Designing a small binder against a DUF2147 domain

How does a small helical protein get hold of a surface that mixes long, positively charged side chains with greasy ones and stretches of bare backbone? That was the problem posed by this site on a DUF2147 domain-containing protein from Burkholderiaceae. Every structure and outcome here was computed, and none rests on a binding measurement.

The target sequence was: MKVWQKLGLIAAGLTVSAVAMADPTGTWRTIDDKTGQAKSLVRITNEGGKYVGRIADVLNGPNVCDVCEGEFHGKNLIGQTILWGVTSEGDNEYGGGRIQDPKNGNTYSVNLKDNGSSMVVRGYKGISALGRNQTWQRVR

The starting binder, 68 residues long, was: SMSAEAIALQMMNIVKDHDFEADGTEDELMEAIRRYLEEQGVENPEAVQREFRKLLRENGYFPDEAQQ

Folding the sequences together gives this model.
């Protein structure tokens, strides 16, 4: 994105900030919980106190997903937001947000438990006690 | 209107369709389910809870001693 920008839109003090590297921020390798194979890289950023995750790379197939169902059918997955609205719930836990499975288009409520080099990502519908866990690996 | 059994079957279908797993003890899950059903305005949440517990057990949930 090489947007034309006036000089005033270049905030040199915001180009690299270690403060923006709060926990779960960073780049994460997502793992298919049934096969153990890496699926994608997801970059999580803290945007105004809420965590947002975008697909940075697709590791198990083409970037344009013709096999996806729903809204991502035939779409380039790179840059798509699949995690949003997540806030800290204390300790190493995060919640209150959503995660979307690009293959089937389903969205779920999400809880994150950040263990440092790995993170448990739990998707659920309505009741967090009934959900599905995946373990993501921090790449950085 | 849907019976408690029909609602519980719908809930069980969601669990199966998304490969959901139970977290915590059986009693903790049942309490969470009851609260959810009440929040959704289900007419007879206790009956739905009972039917859903039965379906979970029939489908292999809580097979070990952890729920004791």
């Amino acid at each position: 994105m090489k947007v034309w920008q006036k000089l005033g839109l270049i905030a040199a003090g915001l180009t690299v900030s270690a403060v923006a590297m709060a926990d779960p921020t960073g780049t994460w390798r997502t793992i298919d919980d049934k096969t153990g194979q890496a699926k994608s890289l997801v970059r999580i950023t803290n945007e105004g106190g809420k965590y947002v995750g975008r697909i940075a790379d697709v590791l198990n197939g083409p970037n344009v997903c013709d096999v996806c169902e729903g809204e991502f059918h035939g779409k380039n997955l790179i840059g798509q937001t699949i995690l949003w609205g997540v806030t800290s719930e204390g300790d190493n836990e995060y919640g209150g947000g959503r995660i979307q499975d690009p293959k089937n288009g389903n969205t779920y409520s999400v809880n994150l438990k950040d263990n440092g080099s790995s993170m448990v990502v739990r998707g659920y519908k309505g009741i967090s006690a009934l959900g599905r866990n995946q373990t993501w690996q921090r790449v950085r | 209107s849907m019976s408690a059994e029909a609602i519980a079957l719908q809930m069980m279908n969601i669990v199966k369709d998304h490969d959901f797993e139970a977290d915590g003890t059986e009693d903790e899950l049942m309490e969470a389910i009851r609260r959810y059903l009440e929040e959704q305005g289900v007419e007879n949440p206790e009956a739905v809870q009972r039917e859903f517990r039965k379906l979970l057990r029939e489908n292999g949930y809580f097979p070990d001693e952890a729920q004791q």

The target offered Asn106, Tyr108, Arg122, Gly123, Tyr124, Leu130, Gly131 and Arg132 on strands, and Lys34, Lys125, Gly126, Ile127 and Ala129 on loops. The binder met them with three helices and the loop joining the first two. Each trial was built on the best design so far and compared with it.

The first trial was D23K. The binder's loop residue Asp23 lay against target Arg122 and Ala129, with a backbone-to-backbone hydrogen bond to the latter. The modelled interaction got stronger, and the swap was kept. Lys23 made the same contacts, so they did not explain the gain, which came despite putting a positive charge near an arginine.

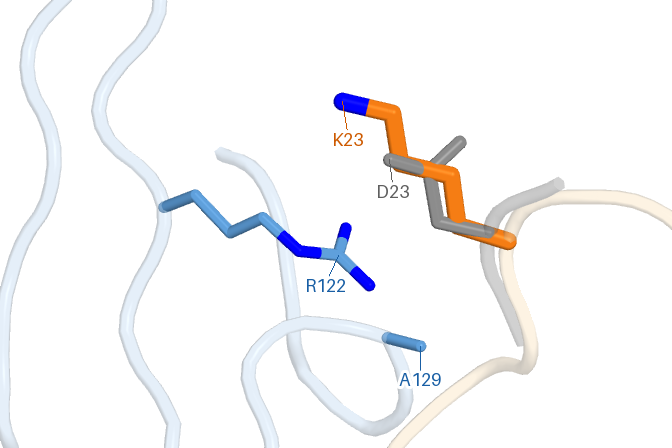
D23K beside Arg122 and Ala129, with the old side chain in gray, the new one in orange and target residues in blue. These views use one predicted model apiece and draw its polar contacts as dashes; the text follows the consensus of the predictions, so the two can differ.

Trial 2 combined F20H and A22F in that loop. Phe20 nestled among target Tyr108, Tyr124, Lys125, Leu130 and Gly131, while Ala22 only grazed Ala129 and Leu130. This variant was predicted to bind far more weakly, and it could not be placed reliably on the target. A polar histidine may have suited the phenylalanine's spot poorly, but either swap could have contributed.

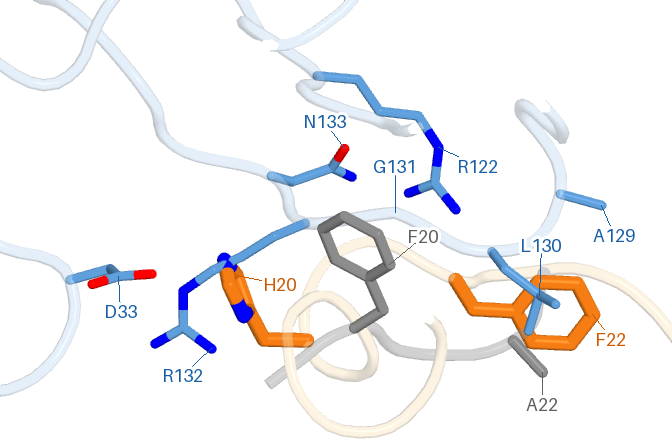
F20H and A22F laid onto the earlier design's pose, near target Arg122, Ala129, Leu130, Gly131 and Arg132.

Trial 3 paired H18N with D19E. His18, on the first helix, touched target Asn106, Tyr108 and Lys125 and hydrogen-bonded to Tyr108; Asp19 formed salt bridges with target Lys34 and Arg132. Tighter binding was predicted, and both swaps were carried forward. Asn18 held only Tyr108, hydrogen bond included, Glu19 kept the salt bridges, and Phe20 now reached Arg132. The longer acid perhaps let the loop settle better, though the credit belonged to the pair.

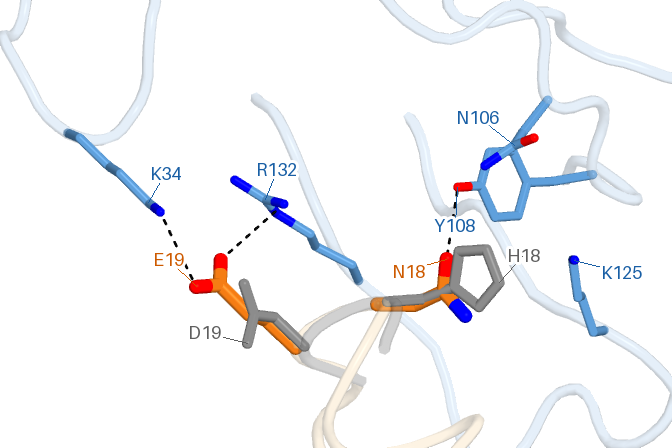
H18N and D19E with target Lys34, Asn106, Tyr108, Lys125 and Arg132.

In trial 4, M11F replaced a first-helix methionine that just brushed target Ile127. The modelled interaction weakened. Phe11 found no lasting partner, although the binder's Ile33 came against Ile127. A rigid ring apparently offered nothing useful at this edge of the interface.

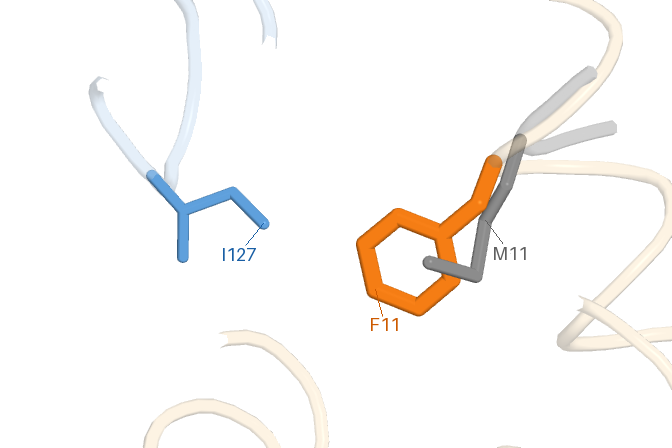
M11F near target Ile127.

Trial 5, Y36N, moved to the second helix, where Tyr36 rested on target Gly126 and Ile127. Predicted binding became much weaker. Asn36 touched only Ile127, and the binder repositioned: Met11 met Ile127, Ile14 and Val15 met Leu130, and both Asn18 and Phe20 let go of Tyr108. The broad ring had probably propped the binder against the target loop in a way a small amide could not.

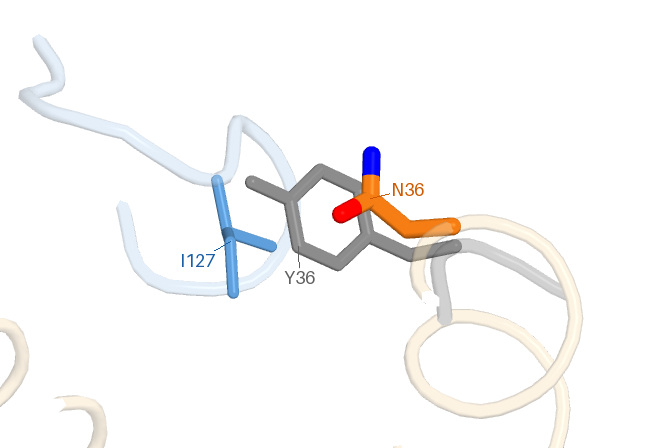
Y36N near target Ile127, with the old binder laid onto the new pose.

Trial 6 brought together F20Y and E21A. Phe20 sat in its cluster around target Tyr108, Tyr124 and Leu130, and its loop neighbor Glu21 hydrogen-bonded to Arg122 and, backbone to backbone, to Gly131. The modelled interaction got far weaker. Tyr20 retained only Leu130, Ala21 had no consistent contact, and the binder slid away from Tyr108 as its first helix leaned onto Ile127 and Leu130. The loop seemed to have come unseated, through one swap or both.

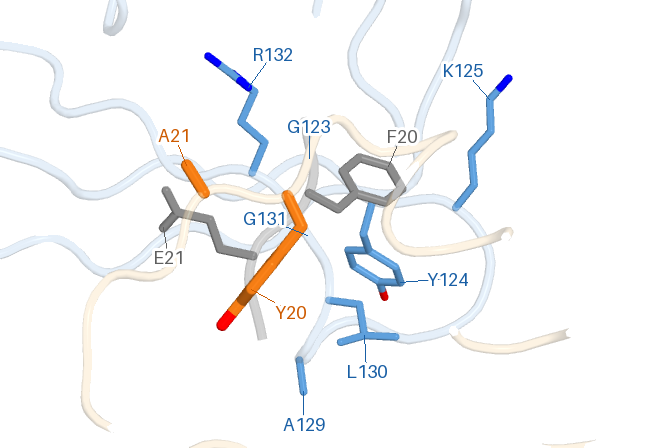
F20Y and E21A with target Tyr124, Lys125, Leu130, Gly131 and Arg132.

Trial 7 was E19F, at the glutamate that bridged to target Lys34 and Arg132. The result was a large drop in predicted binding. No trustworthy bound arrangement emerged. Aspartate and glutamate had both paired with those positive charges, and an uncharged ring presumably could not stand in for them.

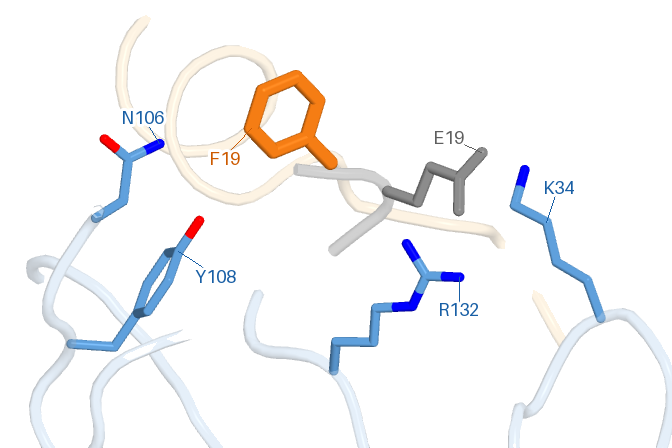
E19F with target Lys34, Asn106, Tyr108 and Arg132.

N18D and K23L made up trial 8. Asn18 was hydrogen-bonded to target Tyr108, and Lys23 lay along Arg122 and Ala129. Together the swaps were predicted to weaken binding greatly. Asp18 kept Tyr108 and even added a salt bridge to Lys125, while Leu23 kept Arg122 and the backbone bond to Ala129 but otherwise drew away from that alanine. Phe20 lost Arg132, and Glu21 lost its bond to Arg122. Whichever swap was responsible, the new charge pair apparently did not make up for a disturbed loop.

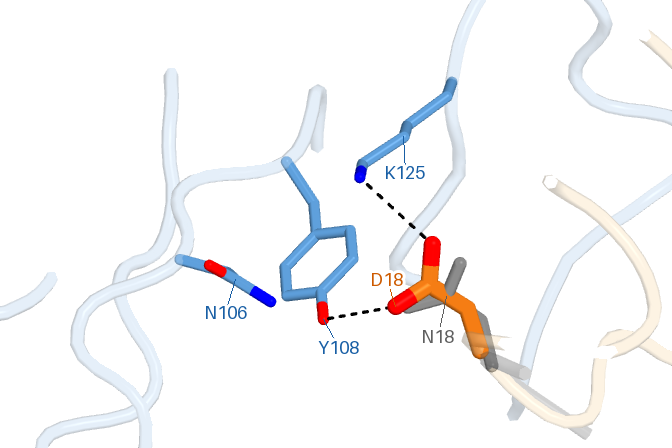
N18D with target Asn106, Tyr108 and Lys125.

Trial 9 introduced E19Q and F20D, at the acid paired with target Lys34 and Arg132 and the ring lodged by Tyr108, Tyr124 and Leu130. Binding was predicted to be much weaker, and the model left the binder's position uncertain. Moving the negative charge along by one residue likely both forfeited the salt bridges and put a carboxylate in partly greasy surroundings, though the two effects could not be separated.

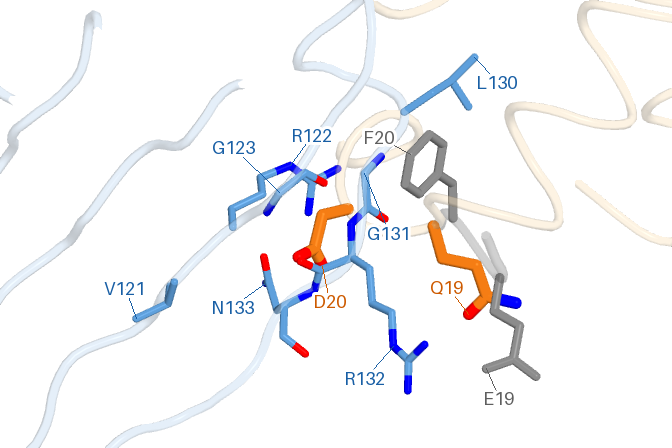
F20D and E19Q laid onto the earlier design's pose, near target Arg122, Leu130, Gly131 and Arg132.

Trial 10, F20W, enlarged the aromatic side chain that sat among target Tyr108, Tyr124, Lys125, Leu130, Gly131 and Arg132. The modelled interaction weakened sharply. With no dependable complex to inspect, the reason could only be inferred, but tryptophan's double ring may simply have been too big for the space.

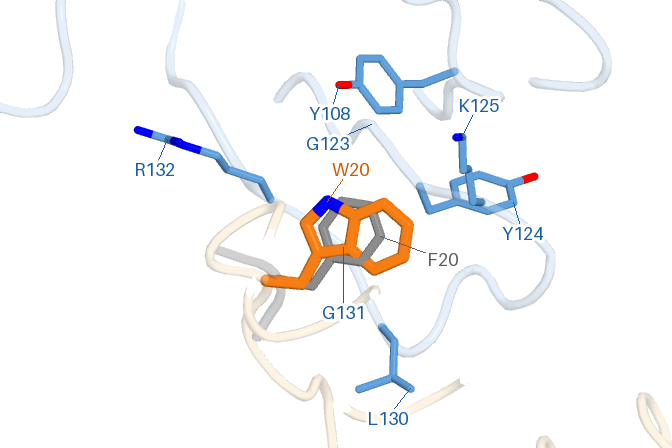
F20W among target Tyr108, Tyr124, Lys125, Leu130, Gly131 and Arg132.

Trial 11 joined E21A to Y36F. Glu21 tied the binder's loop to target Arg122 and Gly131, and Tyr36 covered Gly126 and Ile127. This pair was predicted to bind far more weakly, with no well-defined placement on the target. Because the glutamate changed too, the result said little about whether Tyr36 needed its hydroxyl.

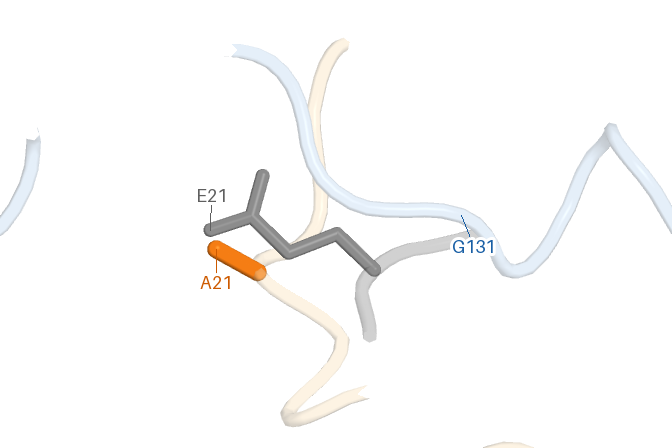
E21A near target Gly131.

Trial 12 made E21A alone, at that same link to target Arg122 and Gly131. Predicted binding fell steeply. Ala21 lost the hydrogen bonds and merely skimmed Gly131; the binder moved, giving up Tyr108 while Ile14 and Val15 leaned onto Leu130. Alanine has the same backbone atoms, so the glutamate side chain probably helped hold them in place, perhaps through its attraction to the nearby arginines. This swap could by itself have accounted for the losses in trials 6 and 11.

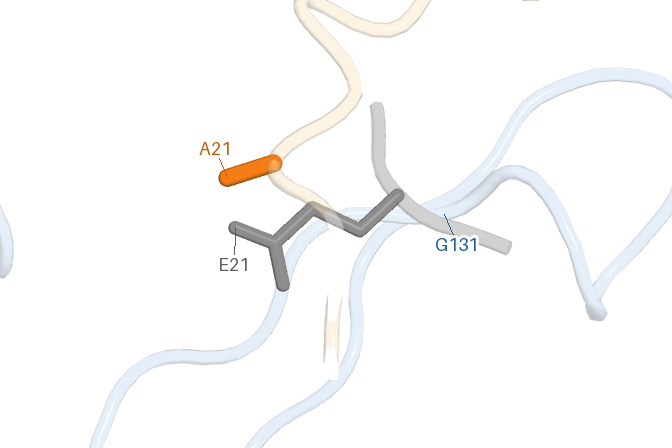
E21A on its own, near target Gly131.

In trial 13, A22F enlarged a loop alanine that lay just within reach of target Arg122, Ala129 and Leu130. The modelled interaction became much weaker. Phe22 made only glancing contact with Ala129 and Leu130, and Phe20 lost Arg132. Such modest changes hardly explained so large a loss, though bulk here may have distorted the loop. It also meant that trial 2 could not be blamed on histidine alone.

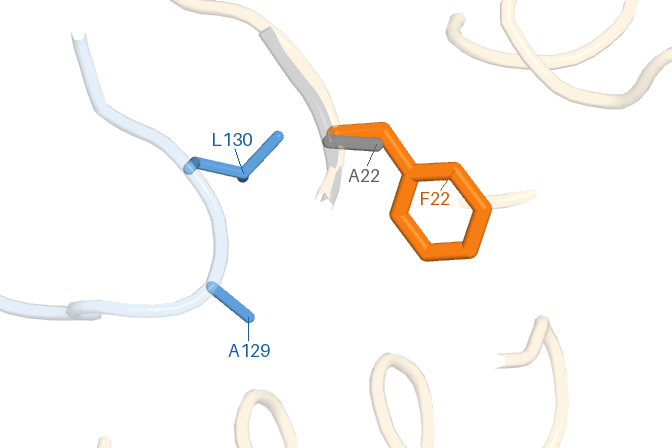
A22F near target Ala129 and Leu130.

Trial 14 combined Y36L with L56F. Tyr36 lay over target Gly126 and Ile127, and Leu56, on the third helix, scarcely reached Leu130. The prediction was for far weaker binding. Yet Leu36 kept the tyrosine's partners, Phe56 settled against Leu130, and the binder's Ala32 and Ile33 met Ile127, while Phe20 lost Arg132. The extra greasy contact may have come at the expense of the loop's fit, but neither swap was tested alone.

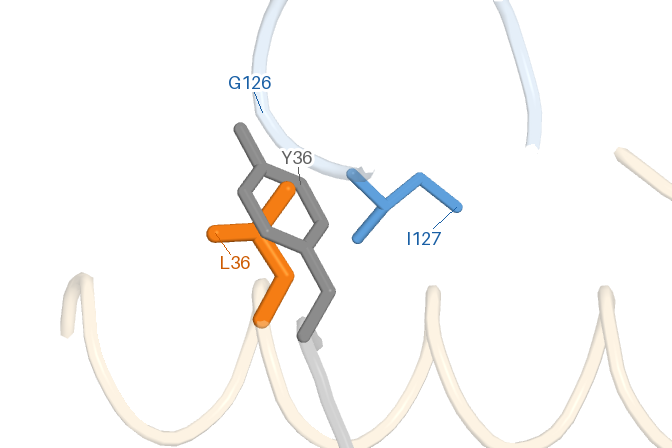
Y36L beside target Gly126 and Ile127.

Trial 15 was F20Y by itself, adding a hydroxyl to the ring surrounded by target Tyr108, Tyr124, Leu130 and their neighbors. The modelled interaction got far weaker, and the binder found no convincing position. Taken with the tryptophan result, this suggested a snug space that could accept little beyond phenylalanine's plain ring.

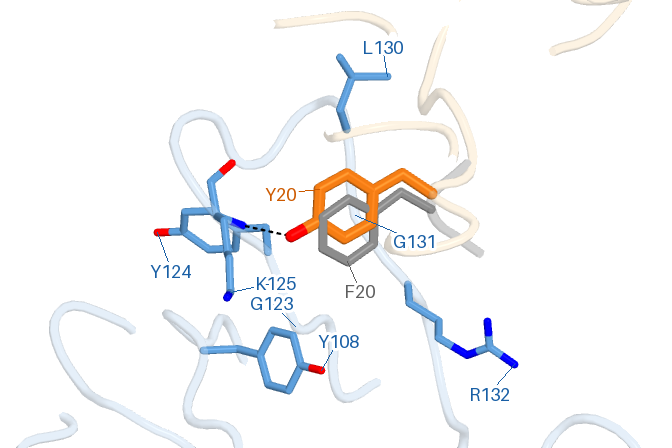
F20Y among target Tyr108, Tyr124, Lys125, Leu130, Gly131 and Arg132.

Trial 16 paired I14T with L29V. Ile14, on the first helix, by now only brushed target Lys125, and Leu29, on the second, rested against Ala129 and Leu130. The variant was predicted to bind more tightly, and both swaps were kept. Thr14 made firmer contact with Lys125, Val29 held the leucine's partners, and the binder's Ile33 came against both Ile127 and Leu130. Smaller side chains may have let the helices sit closer, although their separate contributions were unknown.

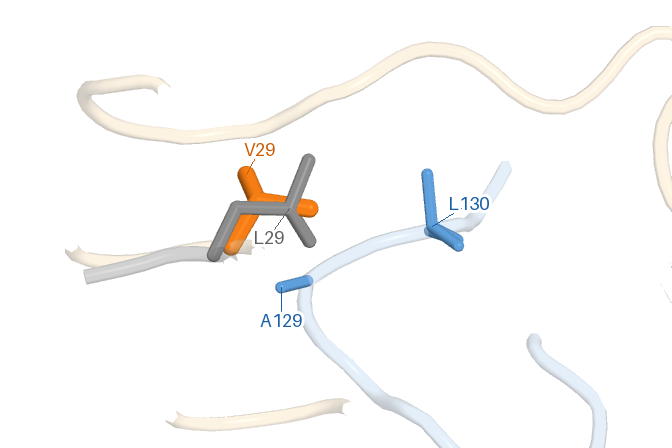
L29V beside target Ala129 and Leu130.

That design was the best overall. It carried I14T, H18N, D19E, D23K and L29V, had a confidently modelled interface, and was predicted to bind far more tightly than the start.

Its sequence was: SMSAEAIALQMMNTVKDNEFEAKGTEDEVMEAIRRYLEEQGVENPEAVQREFRKLLRENGYFPDEAQQ

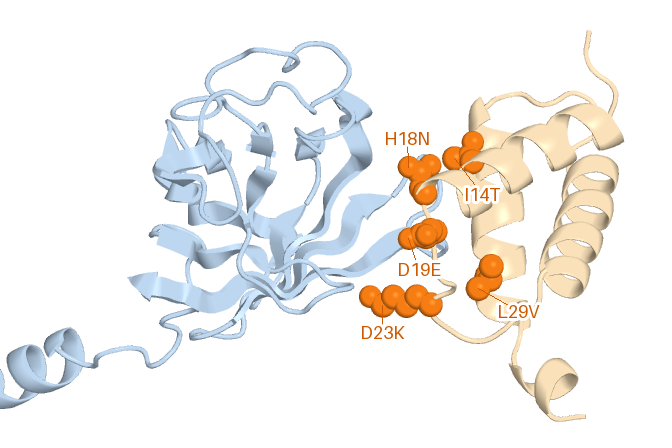
The whole final complex, with the target in pale blue, the binder in pale orange and the side chains that differ from the start as orange spheres.

So what did this target want? Above all, the predictions favored a precisely fitted binder loop: an acid at 19 for target Lys34 and Arg132, phenylalanine at 20 among Tyr108, Tyr124 and Leu130, glutamate at 21 with its bonds to Arg122 and Gly131, a small alanine at 22, and lysine over aspartate at 23, its backbone bonded to Ala129. Beside the loop, the best design used Asn18 to hydrogen-bond to target Tyr108 and Thr14 to meet Lys125. The binder's Val29, Ile33, Tyr36 and Phe52 covered the largely greasy stretch from target Gly126 to Leu130, with a broad ring favored over a small amide at 36.

The predictions argued against adding aromatic bulk at 11, 19 or 22, enlarging the ring at 20, or trimming Glu21 to alanine. New contacts elsewhere were no guarantee of progress: whenever the binder gave up target Tyr108, or Phe20 slipped off Arg132, the modelled interaction was much weaker.